The target is the Peptidase M15A C-terminal domain-containing protein from Ignavibacteria, possibly a single domain of it.

Target sequence: MRLTANFYLSEFTTSQVAERNGFRNEPNEKQIENLRLLCVNVLQPLREIISVPIIISSGFRSFVVNAAVGGRFNSQHLEGKAVDFTLPGMNLKEVFELIPKHFSFDQLIYEFEKWIHVSWNGEKNRNELLIAKKVYGVTKYERV

Starting minibinder: QTARERLAEAADELADLIRDIRRRRARGERLTRRDRRRAERILEGIDDPEAVESFRRFLRGVER

This is the structural model for those sequences.
């Protein structure tokens, strides 16, 4: 299923954790619509600005997939409202800083200097900008 | 105890159980009756039929 010009549903539902453990990772219609809104409002326009592929490392997570990866019980990935992505060949931090200049979002998080987490919640968007770090093995979130 | 707190506990317990089962399987060990009772208690706290079925499929695969 094609969500936007450069994004297919399968990019958001493919999960090594799901495959390794035999877990289903299939979104319902509402969760698919949430992914489409995230694509329309953030990912597709971002893709057009940066002109390089956006690599989805985690999109939709079923409850058991989310548990298996240590996600929070209220993760926005459970609703199809969040994605984690990387950008091969680009400075990830610079794109993290670029996004707020062009887009609204619910959360935008630069996680462990390894990926970007972005979420979309429509009228309930918080435009929350965070950096996640490990400090003595504990995750800390800093507002930017 | 609220519904949100129950769901948080179920998610944490499920994560722990999945980790424990994978460690046991890596050692060639089978699921115990205690593991099965623990799984059933956790599944009772999950209001998601598809999640429950997915985890039960995982358990059946581990037993084979």
């Amino acid at each position: 299923m094609r969500l936007t010009a450069n994004f297919y549903l399968s990019e958001f539902t493919t999960s090594q954790v799901a495959e390794r453990n035999g877990f289903r990772n299939e979104p319902n219609e509402k969760q698919i619509e949430n992914l489409r809104l995230l694509c329309v409002n953030v990912l597709q326009p971002l893709r057009e600005i940066i002109s390089v592929p956006i690599i989805i490392s985690s999109g939709f997570r079923s409850f058991v997939v989310n548990a298996a990866v240590g996600g929070r019980f209220n993760s926005q990935h459970l609703e199809g409202k969040a994605v984690d992505f990387t950008l091969p060949g680009m400075n990830l931090k610079e794109v993290f800083e670029l996004i707020p200049k062009h887009f609204s979002f619910d959360q935008l998080i630069y996680e462990f200097e390894k990926w970007i987490h972005v979420s979309w919640n429509g009228e309930k968007n918080r435009n929350e900008l965070l950096i996640a770090k490990k400090v003595y093995g504990v995750t800390k979130y800093e507002r930017v | 105890q609220t519904a949100r707190e129950r769901l948080a506990e179920a998610a944490d317990e499920l994560a722990d159980l999945i980790r424990d089962i994978r460690r046991r399987r890596a050692r060639g060990e089978r699921l115990t009756r205690r593991d099965r009772r623990r799984a059933e208690r956790i599944l009772e706290g999950i209001d998601d039929p598809e999640a429950v079925e997915s985890f039960r499929r995982f358990l059946r695969g581990v037993e084979r």

Every structure and binding outcome below was computed, and nothing was measured experimentally.

The first variant combined L7Q, F55E and F58V. In the binder's first helix, L7 lay against target F63 and F73; in its third, F55 grazed target F23 and V64, and F58 rested on target N21 and F23. Predicted affinity was lower than for the starting design, which remained the incumbent. The variant could not be placed reliably on the target. Making three hydrophobic side chains polar or smaller probably removed useful packing, though their separate effects are unknown.

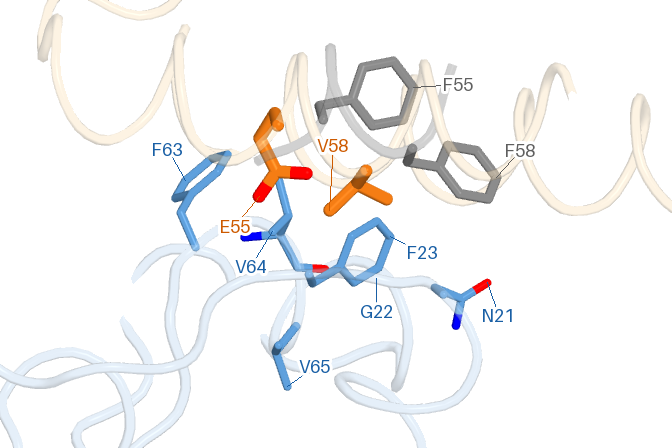
F58V and F55E laid onto the incumbent's pose near target N21, F23, F63 and V64, with old side chains gray, new ones orange and target residues blue. The close-ups each come from a single predicted structure, whose polar contacts are dashed; some don't hold up in repeat predictions, and the text doesn't count them.

R4S, A8H and A15W came next, all in the first helix, where R4 and A8 touched target F73 and A15 touched target A67. The set lowered predicted affinity and was dropped. No dependable binding pose emerged. Tryptophan may have been too large for the space facing A67, but it was not tested alone.

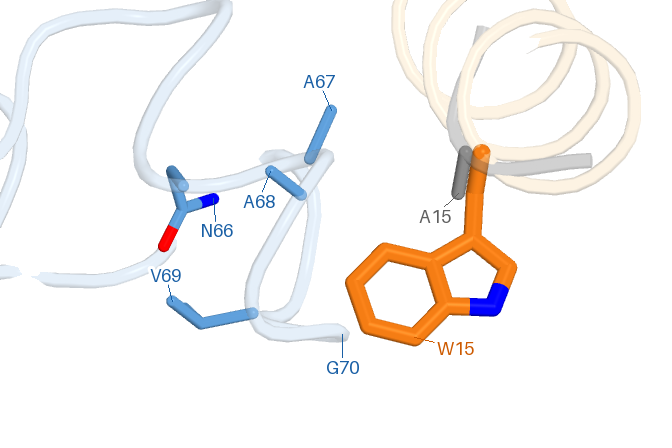
A15W laid onto the incumbent's pose beside target N66, A67 and A68.

Another variant joined A8G, I46L and F58W. A8 had contacted target F73, the loop residue I46 target F63, and F58 target N21 and F23. Predicted affinity was essentially unchanged, so the incumbent stayed. G8 only brushed F73, L46 still met F63, and W58 kept the old packing while hydrogen bonding to N21, including its backbone. Either these differences mattered little or they offset one another.

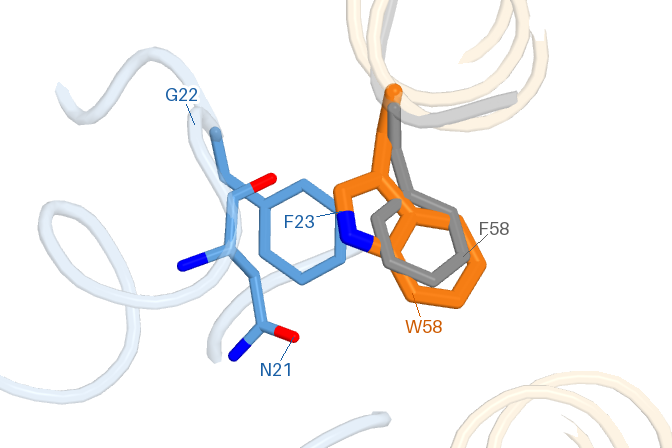
F58W with target N21, G22 and F23.

D48Q replaced a loop aspartate that made only glancing contact with target F63. It left predicted affinity about level and was not kept. Q48 settled against F63, while binder L14 lost contact with target V64, so one contact may simply have been traded for another.

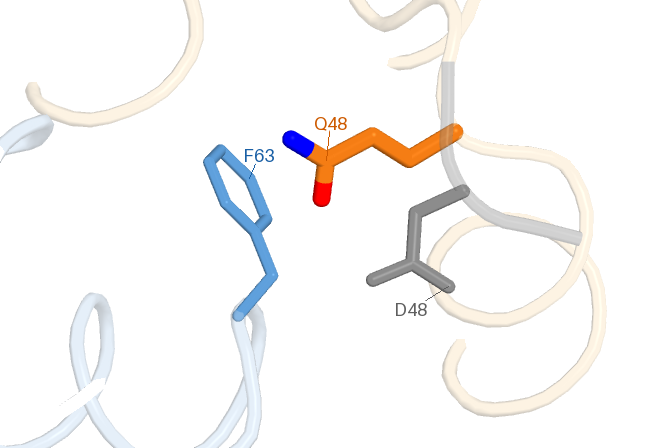
D48Q beside target F63.

E50R, F55H and F58H altered the third helix together. E50 sat near the like-charged target E26, F55 skimmed target F23 and V64, and F58 leaned on target N21 and F23. Predicted affinity came out lower, and the incumbent stood. The variant's position on the target was uncertain. Any relief of charge repulsion may have been outweighed by exchanging both phenylalanines for the more polar histidine.

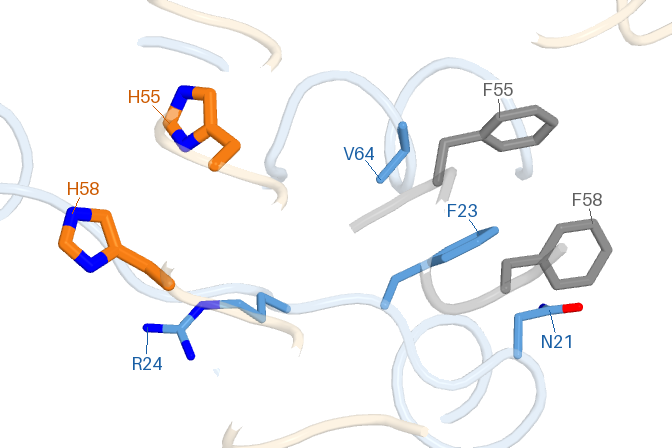
F55H and F58H laid onto the incumbent's pose near target N21, F23, R24 and V64.

A51F enlarged a third-helix alanine that sat against target F63. Predicted affinity was lower, and the substitution was discarded. The complex no longer had a trustworthy pose. Because even alanine reached F63, there was probably no room for an added ring.

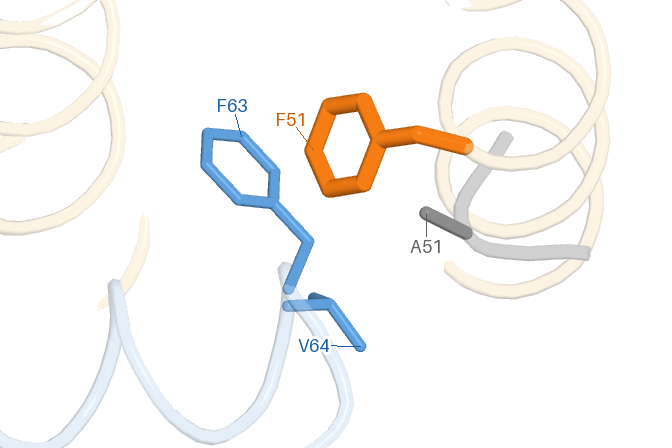
A51F near target F63 and V64.

R4I put a branched hydrophobic residue where the binder's arginine lay along target F73. There was no appreciable change in predicted affinity, and the incumbent was retained. I4 also contacted F73, and farther along the helix binder R22 gained a hydrogen bond to target N21. The F73 contact apparently did not depend on a positive charge.

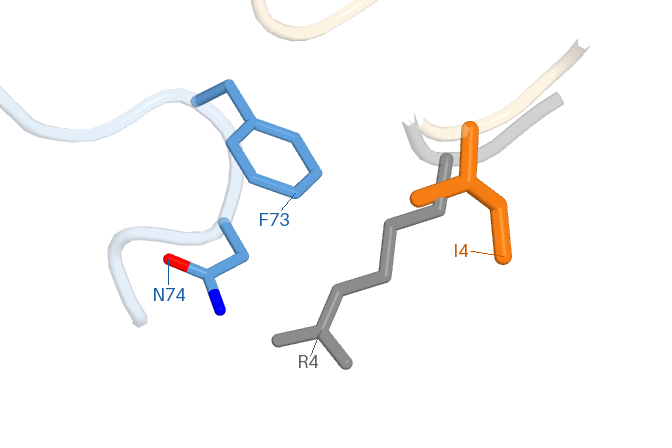
R4I with target F73 and N74.

L14Q, A15S and D48R were then combined. In the first helix, L14 nestled against target F63, V64 and A67, and A15 against A67, while the loop's D48 just reached F63. The result was lower predicted affinity, so none was adopted. The binding mode was poorly defined. Bringing polar groups to this hydrophobic patch is a plausible cause, although no one substitution can be blamed.

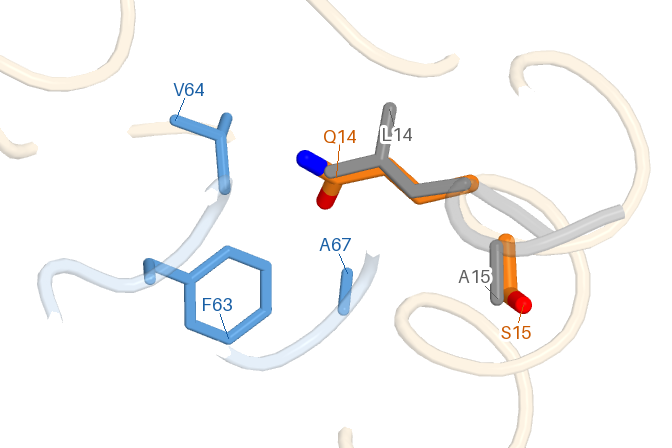
L14Q and A15S laid onto the incumbent's pose by target F63, V64 and A67.

The next variant carried R4E, S54Q and G61R. R4 touched target F73; in the third helix, S54 hydrogen bonded to the backbone of target R24, and G61 had no consistent partner. Predicted affinity was higher, and this variant became the incumbent. E4 still lay against F73. Q54 preserved the backbone bond and added packing with target R24 and V64, and R61 hydrogen bonded to the backbone of target N21, although binder L14 lost its V64 contact. The longer side chains at 54 and 61 may have bridged gaps that serine and glycine could not, but the gain belongs to the set as a whole.

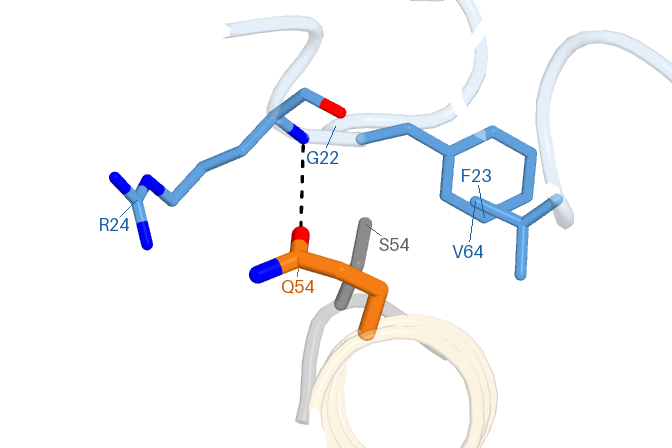
S54Q with target G22, F23, R24 and V64.

On this new background, E4R, L14Y and I46L were tried together. E4 contacted target F73, L14 target F63 and A67, and I46 target F63. Predicted affinity was far lower, and the incumbent held. No credible pose was found. Since arginine at 4 and leucine at 46 had both been accommodated before, suspicion falls on the bulky, hydroxyl-bearing Y14, though this variant did not isolate it.

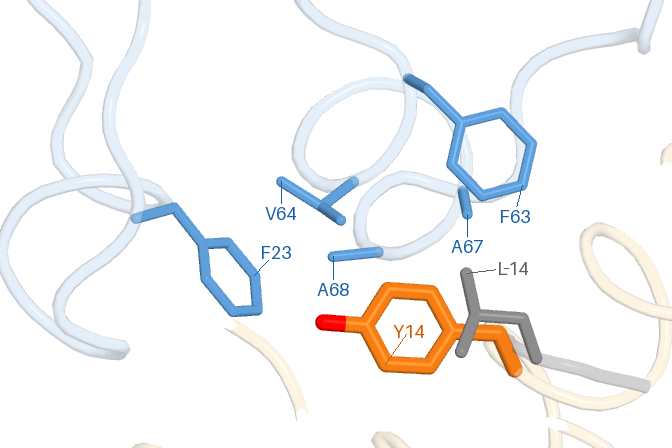
L14Y among target F23, F63, V64, A67 and A68.

A8K lengthened the first-helix alanine next to target F73. Predicted affinity hardly moved, and alanine was kept. K8 also rested against F73, which suggests that the site was open enough for a long, flexible side chain but offered it nothing extra.

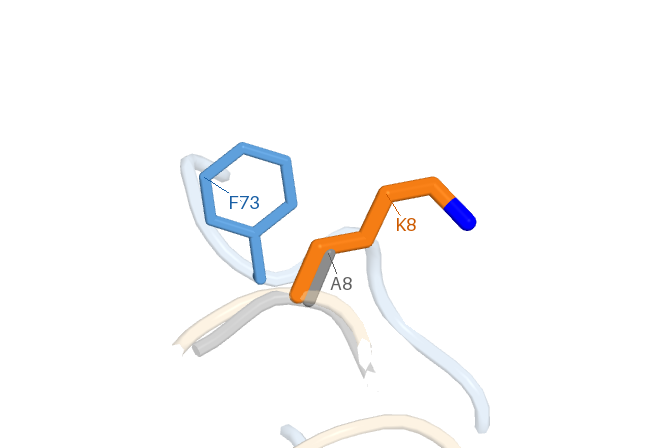
A8K beside target F73.

I46W changed the loop isoleucine that abutted target F63. This gave a much lower predicted affinity and was rejected. The binder could not be positioned with any certainty. The space by F63 probably suited an aliphatic side chain of isoleucine's size but not a broad indole ring.

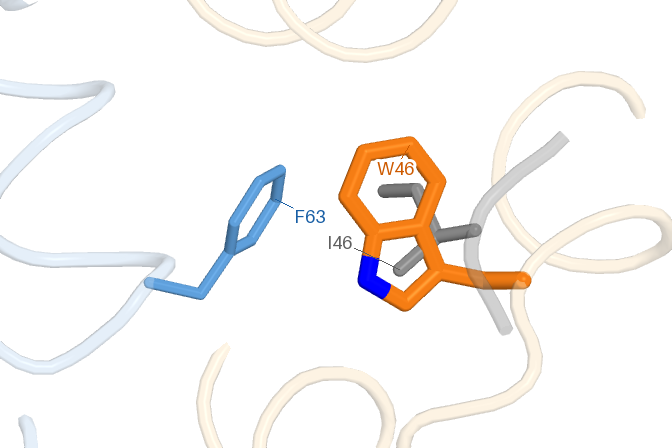
I46W near target F63.

A15G removed the first-helix methyl group that pressed on target A67. Predicted affinity was far higher, making this variant the incumbent. G15 only lightly touched target A67 and A68, while binder R19, a turn along, gained a hydrogen bond to the A68 backbone. Glycine usually destabilizes a helix, but here it may have let the two helices approach more closely. That would fit the lower predicted affinity of the variants containing A15W and A15S, though both had other substitutions.

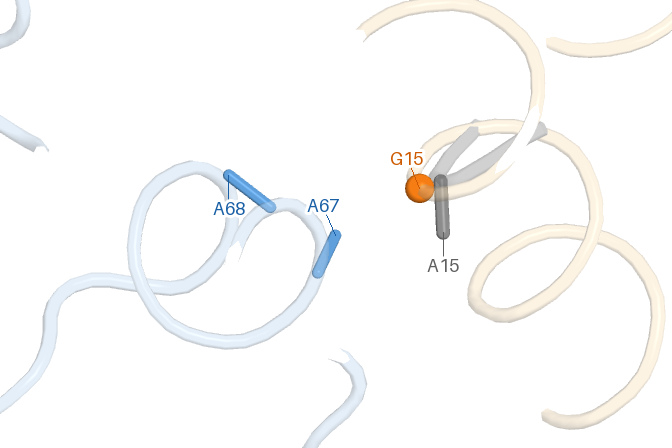
A15G facing target A67 and A68.

A11H followed, at a first-helix alanine in contact with target F63 and F73. Predicted affinity was higher again, and the substitution was carried forward. H11 kept both aromatic contacts, extended its packing to target N66 and A67, and hydrogen bonded to N66 and the A67 backbone. Histidine likely suited this spot because its ring can lie against phenylalanines while its nitrogens engage nearby polar groups.

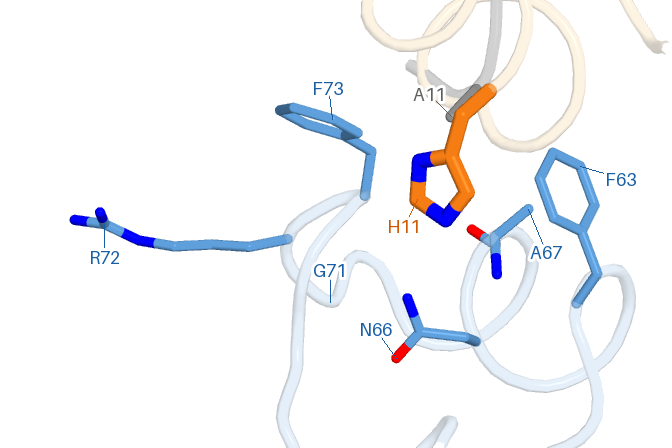
A11H among target F63, N66, A67 and F73.

A8G was now tested alone, removing the binder methyl group beside target F73. Predicted affinity stayed about the same, and the incumbent was unchanged. G8 made only slight contact with F73. Together with the lysine result, this implied that position 8 contributed little through its side chain.

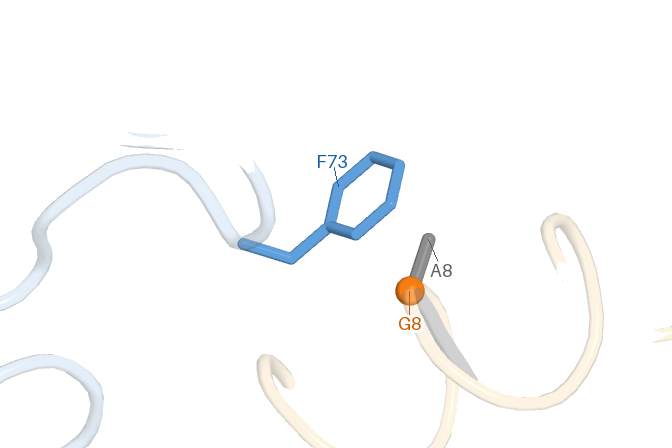
A8G next to target F73.

I46L was also tested alone, at the loop residue touching target F63. It made no clear difference to predicted affinity and was not adopted. L46 maintained the F63 contact; elsewhere, binder L14 regained target V64 and binder H11 lost its packing with target N66. Leucine's similar size and hydrophobicity probably made it interchangeable with isoleucine.

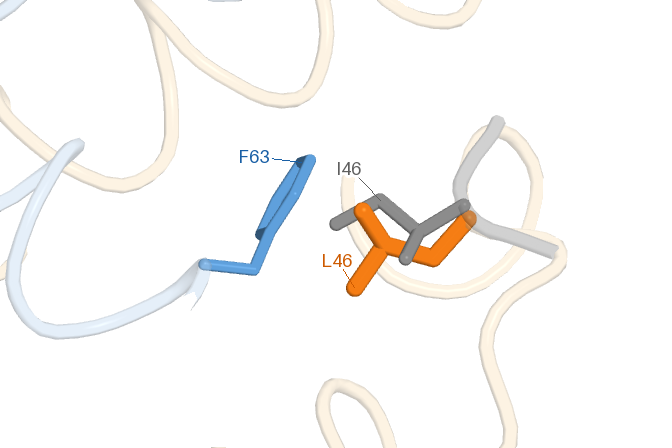
I46L beside target F63.

The best design overall carried R4E, A11H, A15G, S54Q and G61R. Its interface was modelled with confidence, and its predicted affinity was far higher than that of the starting design.

Final minibinder: QTAEERLAEAHDELGDLIRDIRRRRARGERLTRRDRRRAERILEGIDDPEAVEQFRRFLRRVER

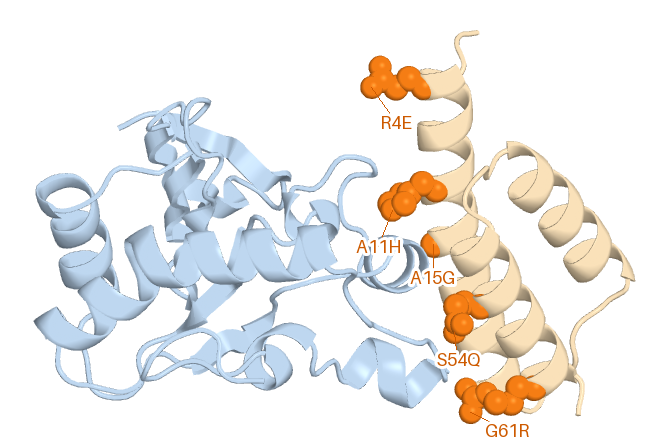
The whole final complex, with the target pale blue, the binder pale orange and side chains that differ from the start shown as orange spheres.

The predictions favored a close, mostly hydrophobic fit around target F63, supplied by binder L7, H11, L14, I46 and A51, with I18 covering target F23 and A68. Position 46 accepted isoleucine or leucine, and position 51 did better with alanine than phenylalanine. The clearest individual gains came from glycine at 15, opposite target A67 and A68, and histidine at 11, which combined aromatic packing with hydrogen bonds. Positions 4 and 8, beside target F73, tolerated varied side chains.

Around this core, the favored design used long polar side chains to reach the target's backbone: R19 to A67 and A68, Q54 to R24, and R61 to R20 and N21. Position 58 held a large aromatic residue against target N21 and F23. Binder R22 hydrogen bonded to target N21 but remained near the like-charged target R20, and no replacement for it was tested.

The predictions argued most directly against large rings at binder positions 46 and 51. With less certainty, because the substitutions came in groups, they also disfavored larger side chains at 15, tyrosine at 14, and polar or smaller replacements for L7, L14, F55 and F58.